Engineer: The target is small ribosomal subunit protein uS8c from Spinacia oleracea.

Target sequence: GKDTIADIITCIRNADMNRKGTVRIVSTNITENIVKILLREGFIENARKHQERNKYFLVLTLRHRRNKKGPYLNTFHLKRVSRPGLRIYSNYQRIPRILGGMGIAILSTSRGIMTDREARLEGIGGEILCYIW

Starting minibinder: MIERYRRALRRLRREDPAQYRRERRYFRAFLRAIRRSGGDERRLARLLERVMERVAGDENAEDAFVEYVEALAQ

In silico complex, binder last:
């Protein structure tokens, strides 16, 4: 749910603050689906699943630009939309286009977690979880 | 970053050509502004932040996007 989105955002910020090129996130059904979207849409360079003891983690490789041998810089942003105190829903016709279509919205729908593009193609609405650009 | 936006634009043209045509001039201006800035990520980040402030939950999000892109192209 909402904690999962906040966790991803926090992990990305912490990696950025520590100038790391990778992000490590606890693997859950929701985080796996969001990370698949990030990878498929080109926001991250790579993602792999890693097991430590009885837990699975996702290790994301951030896609950055740099002039020299400095640390990687994050080149995309996530903004949480739906929150426990204020859930945001949309039918497929009213899903906002992020940056005219160059960004994405991630929705939770009856058919799973998907992008605004996918939701429009299927003709279904849902809860808007976050915007990515 | 620029390549990600180009890929998204190609997909939009294929899947929703009417929307692509409505915004074509502004998509081109946006990509040109990024290139002219030398890929200055700080300027892009400021643009994206302003656009996202206007488009979040706004039924006129596309108009706000167009306004900011035109300001950048100048």
């Amino acid at each position: 749910g909402k904690d999962t989105i906040a966790d991803i955002i926090t992990c990305i910020r912490n990696a950025d603050m520590n100038r790391k090129g990778t992000v490590r996130i606890v693997s859950t059904n929701i985080t796996e689906n969001i990370v698949k979207i990030l990878l498929r849409e080109g926001f991250i360079e790579n993602a792999r699943k890693h097991q430590e003891r009885n837990k699975y983690f996702l290790v994301l490789t951030l896609r950055h630009r740099r002039n020299k041998k400095g640390p990687y810089l994050n080149t995309f942003h996530l903004k949480r939309v739906s929150r426990p105190g204020l859930r945001i829903y949309s039918n497929y016709q009213r899903i906002p286009r992020i940056l005219g279509g160059m960004g994405i919205a991630i929705l939770s729908t009856s058919r799973g977690i998907m992008t605004d593009r996918e939701a429009r193609l299927e003709g279904i609405g849902g809860e808007i979880l976050c915007y990515i650009w | 970053m620029i390549e990600r936006y180009r890929r998204a634009l190609r997909r939009l043209r294929r899947e929703d050509p009417a929307q692509y045509r409505r915004e074509r001039r502004y998509f081109r201006a946006f990509l040109r502004a990024i290139r002219r800035s030398g890929g200055d990520e700080r300027r892009l980040a400021r643009l994206l932040e302003r656009v996202m402030e206007r488009v979040a939950g706004d039924e006129n999000a596309e108009d706000a996007f167009v306004e900011y892109v035109e300001a950048l192209a100048q």

Analyst: All structures and outcomes here are computed, not measured.

Engineer: What do the binder substitutions E15Y, G57F and E59D do together?

Analyst: Predicted binding is weaker. They sit in helix 1, a loop and helix 4, respectively. Neither design is placed reliably on the target, so contacts cannot explain the result. The start remains our reference, the best design so far.

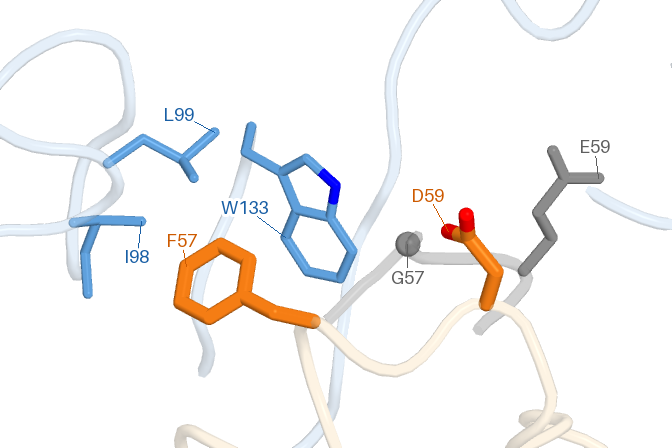
G57F and E59D near target I98, L99 and W133, with the old binder overlaid on the new pose, old side chains gray, new ones orange and target residues blue. Here and below, any dashes link polar atoms that lie close in one sampled model; the text goes by what most predictions agree on, which may be fewer bonds.

Engineer: And E15Y alone?

Analyst: It is also expected to hurt. Trading this acid for an aromatic ring is unfavorable by itself, though there is still no dependable pose to show why.

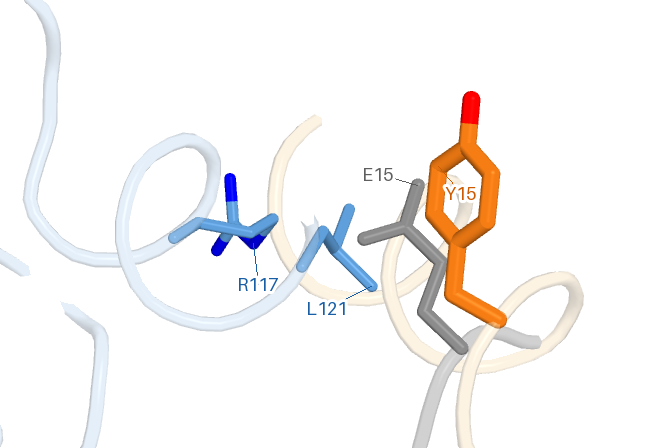
E15Y with target R117 and L121.

Engineer: What about R4I in helix 1?

Analyst: Predicted binding is essentially unchanged. Placement stays uncertain with either the charged or the hydrophobic side chain, and we keep the reference.

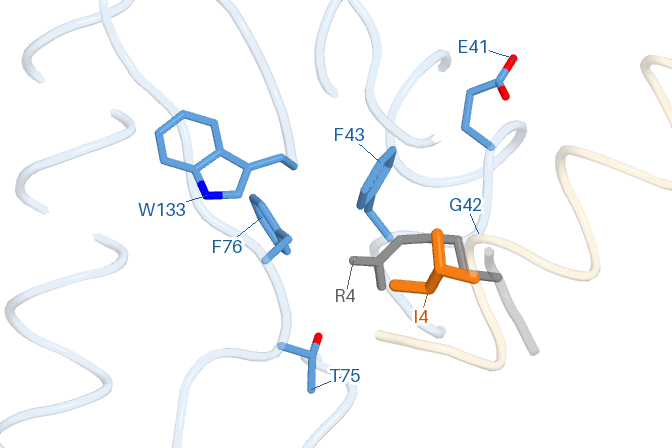
R4I with target E41, F43, T75 and W133.

Engineer: How does a mutant with L9I, L12I, E23S and E53D fare?

Analyst: The modelled interface improves greatly, and this becomes the reference. A defined pose emerges, with binder I9 and I12 in helix 1 resting against target M102 and G101, respectively. S23 in helix 2 hydrogen-bonds to the backbone of target G100, while D53 in helix 3 has no consistent partner. Glycines leave the target's backbone accessible, which may suit a small serine, but no single substitution can take the credit.

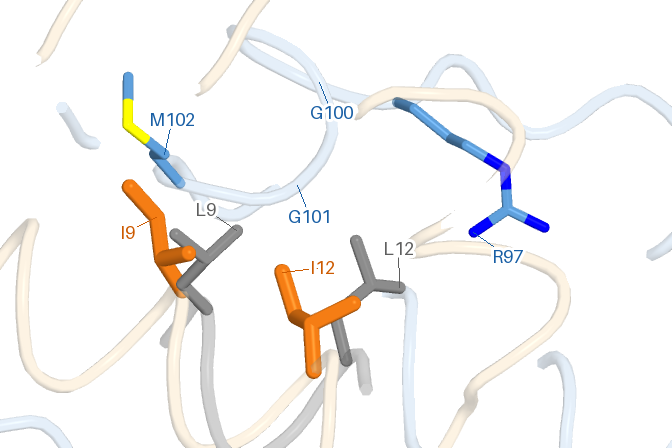
L12I and L9I with target R97, G100, G101 and M102.

Engineer: What happens with I12L, Q19R, S23F and E41D?

Analyst: Predicted binding is much weaker, and the pose becomes unreliable. In the reference, binder Q19 hydrogen-bonds to target R97 and the G100 backbone, and binder E41 forms a salt bridge with target R65. An arginine might repel R97, and phenylalanine cannot reproduce the serine side chain's hydrogen bonding, but neither effect is isolated.

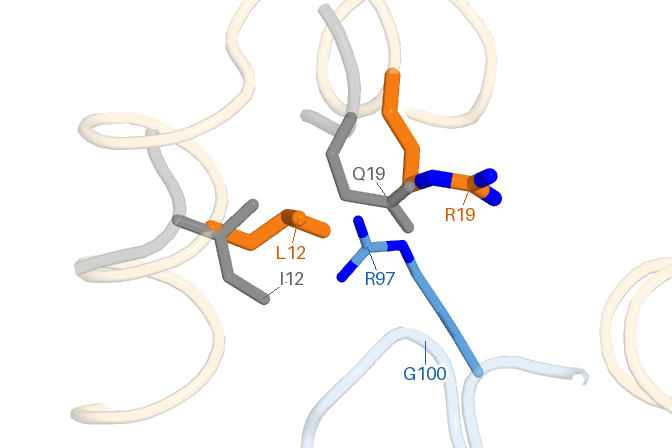
Q19R and I12L near target R97 and G100, with the old binder overlaid on the new pose.

Engineer: And Q19L, Y26E, A29F and E41D?

Analyst: The modelled interface deteriorates sharply, leaving no trustworthy placement. Leucine lacks the amide of binder Q19. Binder Y26 in helix 2 previously lay against target L99 and M102 and bonded to the L99 backbone, while binder A29 had no stable contact. Losing hydrogen bonds to this loop may matter, but the cause is unresolved.

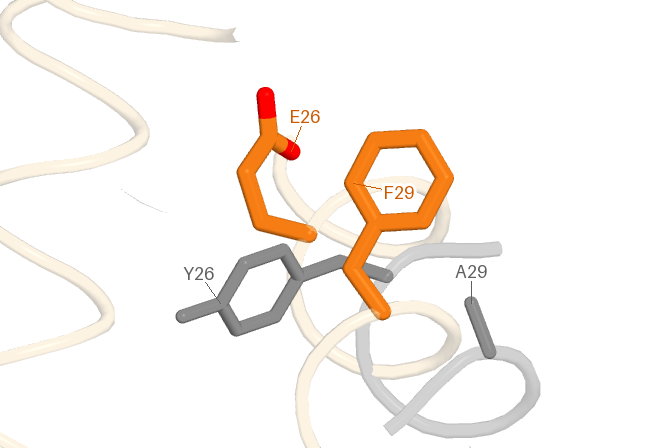
Y26E and A29F, with the old binder overlaid on the new pose.

Engineer: What does Y5V do in helix 1?

Analyst: It is expected to hurt. Valine still meets target M102, but binder E15 loses its salt bridge to target R117. Binder R7 and R42 also approach the like-charged target R66 and R65. The smaller side chain may shift the binder, at a cost that a new salt bridge from binder D53 to target K79 does not repay.

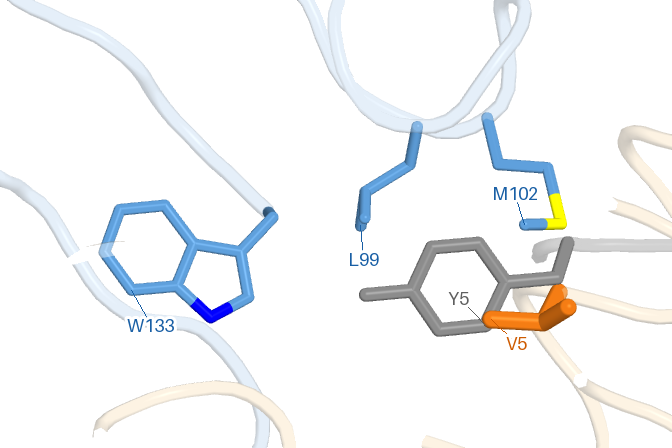
Y5V with target L99, M102 and W133.

Engineer: How about F27N, F30Y and G57L?

Analyst: Predicted binding is far weaker, with no clear pose. In the reference, binder F27 and F30 in helix 2 both press against target M102, and binder G57 grazes target P96, I98 and Y131. Added polarity around the methionine or bulk in the binder's loop could be responsible.

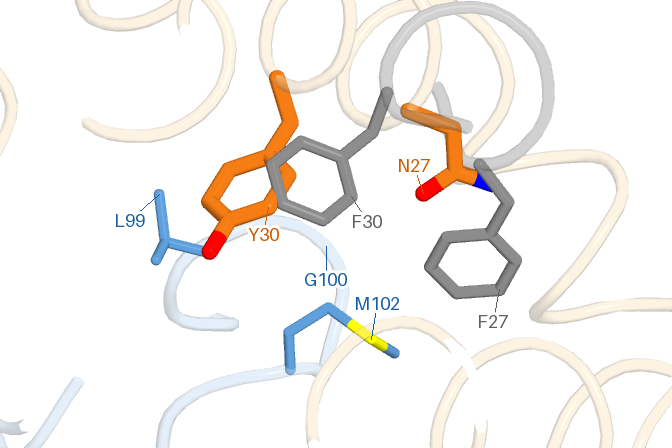
F27N and F30Y with target L99, G100 and M102.

Engineer: And E59Q in helix 4?

Analyst: The modelled interface is about as good as before, so the reference stays. Glutamate only skims target I95, P96 and R97, whereas glutamine hydrogen-bonds to target R94. Losses elsewhere, including binder Q19's hydrogen bond to R97, may cancel that gain.

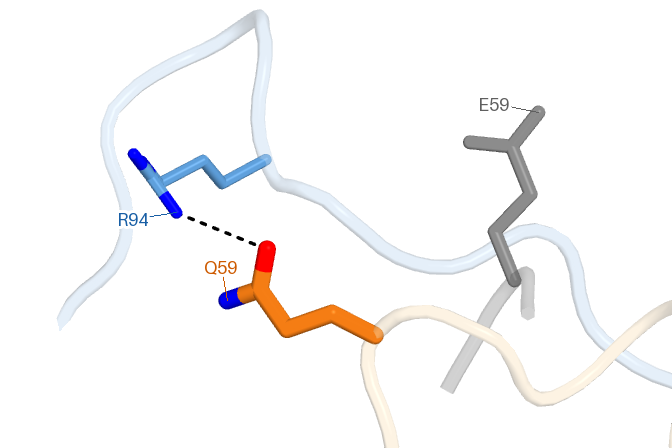
E59Q near target R94, with the old binder overlaid on the new pose.

Engineer: What does I12L do by itself?

Analyst: Predicted binding holds level, and we keep I12. Isoleucine sits against target G101, while leucine lightly brushes R97, G100 and G101. Either isomer seems acceptable, so this reversal alone does not explain the earlier mutant that contained it.

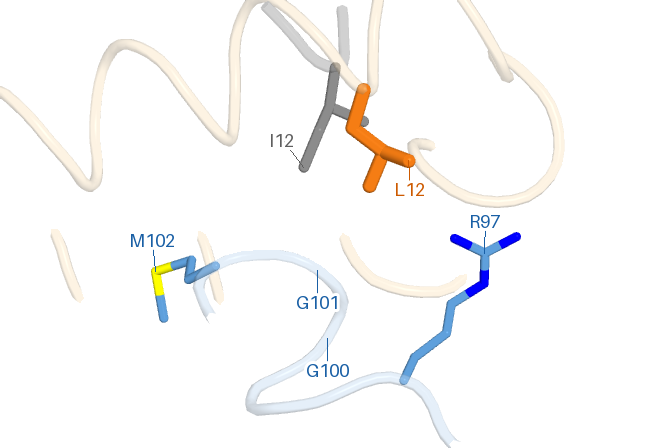
I12L with target R97, G100, G101 and M102.

Engineer: What about I9L, F27L and E67F?

Analyst: These are expected to hurt badly, and the placement becomes uncertain. Binder I9 and F27 both contacted target M102, whereas E67 in helix 4 had no lasting partner. Leucine keeps positions 9 and 27 hydrophobic, so shape may matter there, although E67F could also contribute.

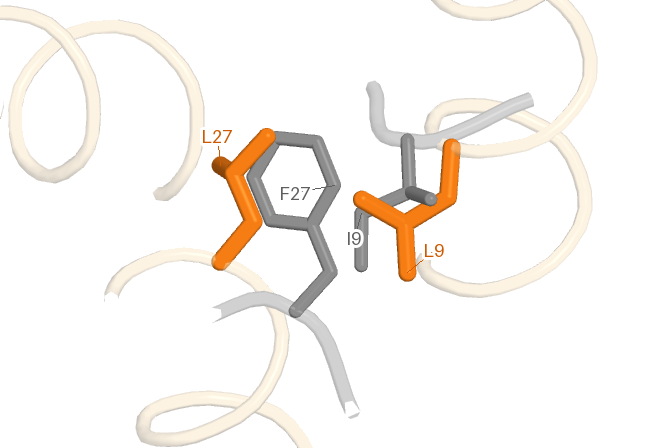
F27L and I9L, with the old binder overlaid on the new pose.

Engineer: How do Y26E, F27Y and A45S fare?

Analyst: The modelled interface improves, making this mutant the reference. Binder position 26 gives up its contacts with target L99 and M102, so that tyrosine is dispensable here. Y27 loses the phenylalanine's contact with M102 but stays against target G100 and hydrogen-bonds to its backbone. In helix 3, S45 bonds to target H77, which alanine scarcely reached. The added hydroxyls may account for the gain, though neither is tried alone.

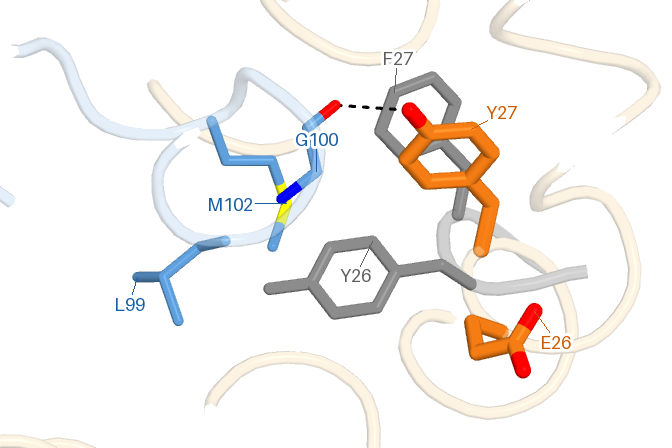
F27Y and Y26E with target L99, G100 and M102.

Engineer: And E49D, D58S, A61P and A73L?

Analyst: Predicted binding is probably weaker, so the reference stands. Binder D49 makes firmer contact with target H77, but S58 in the loop loses the aspartate's packing against target I88 and P96. In helix 4, P61 keeps target P96 but loses Y131, and position 73 remains without a partner. The lost packing may outweigh the gains.

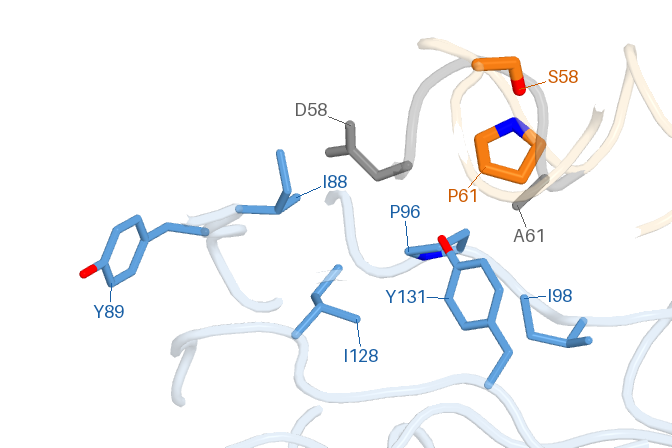
A61P and D58S with target I88, P96, I98 and Y131.

Engineer: What does E49N do in helix 3?

Analyst: Predicted binding is stronger, and the substitution is carried forward. Where glutamate only grazed target H77, asparagine lies against it and hydrogen-bonds to both H77 and W133. Binder M52 also gains contact with target I98 and Y131. The short, neutral amide can both donate and accept hydrogen bonds, which plausibly suits these ring-bearing residues.

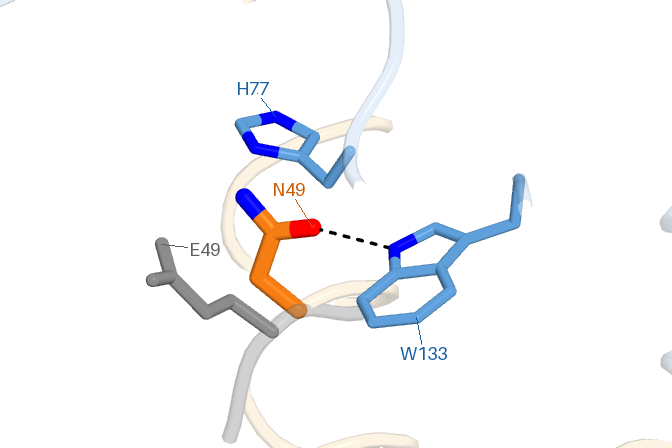
E49N with target H77 and W133.

Engineer: Which design is best overall?

Analyst: That mutant, which carries L9I, L12I, E23S, Y26E, F27Y, A45S, E49N and E53D. Its predicted binding is far stronger than the start's, with moderate confidence in the interface.

Its sequence: MIERYRRAIRRIRREDPAQYRRSRREYRAFLRAIRRSGGDERRLSRLLNRVMDRVAGDENAEDAFVEYVEALAQ

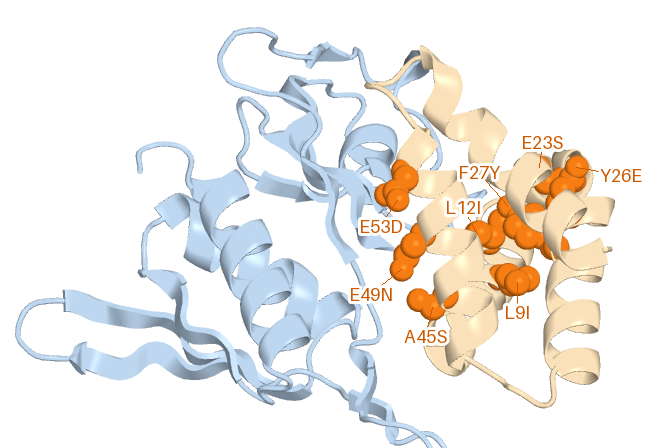
The whole complex, with the target pale blue, the binder pale orange and side chains that differ from the start as orange spheres.

Engineer: What does this target want from a binder?

Analyst: The predictions favor hydrophobic cover for the target's L99 to M102 loop, supplied by binder Y5, A8, I9, I12, F30 and F65, with Y27 bonding to the G100 backbone. Nonpolar binder L48 and M52 extend that cover to target W133, while binder D58 and A61 rest on target P96.

Around this core, they favor small, neutral polar side chains at binder positions 45 and 49, facing target H77. The best model also has backbone hydrogen bonds to target K79 and Y131, and acids at binder positions 15 and 16 pairing with target R117 and R97.

The predictions argue against valine at binder position 5 and, in the starting design, tyrosine at 15. Less certainly, since the substitutions come in groups, they disfavor losing the aromatic ring at 27, replacing Q19, or adding bulk at 23 or 57.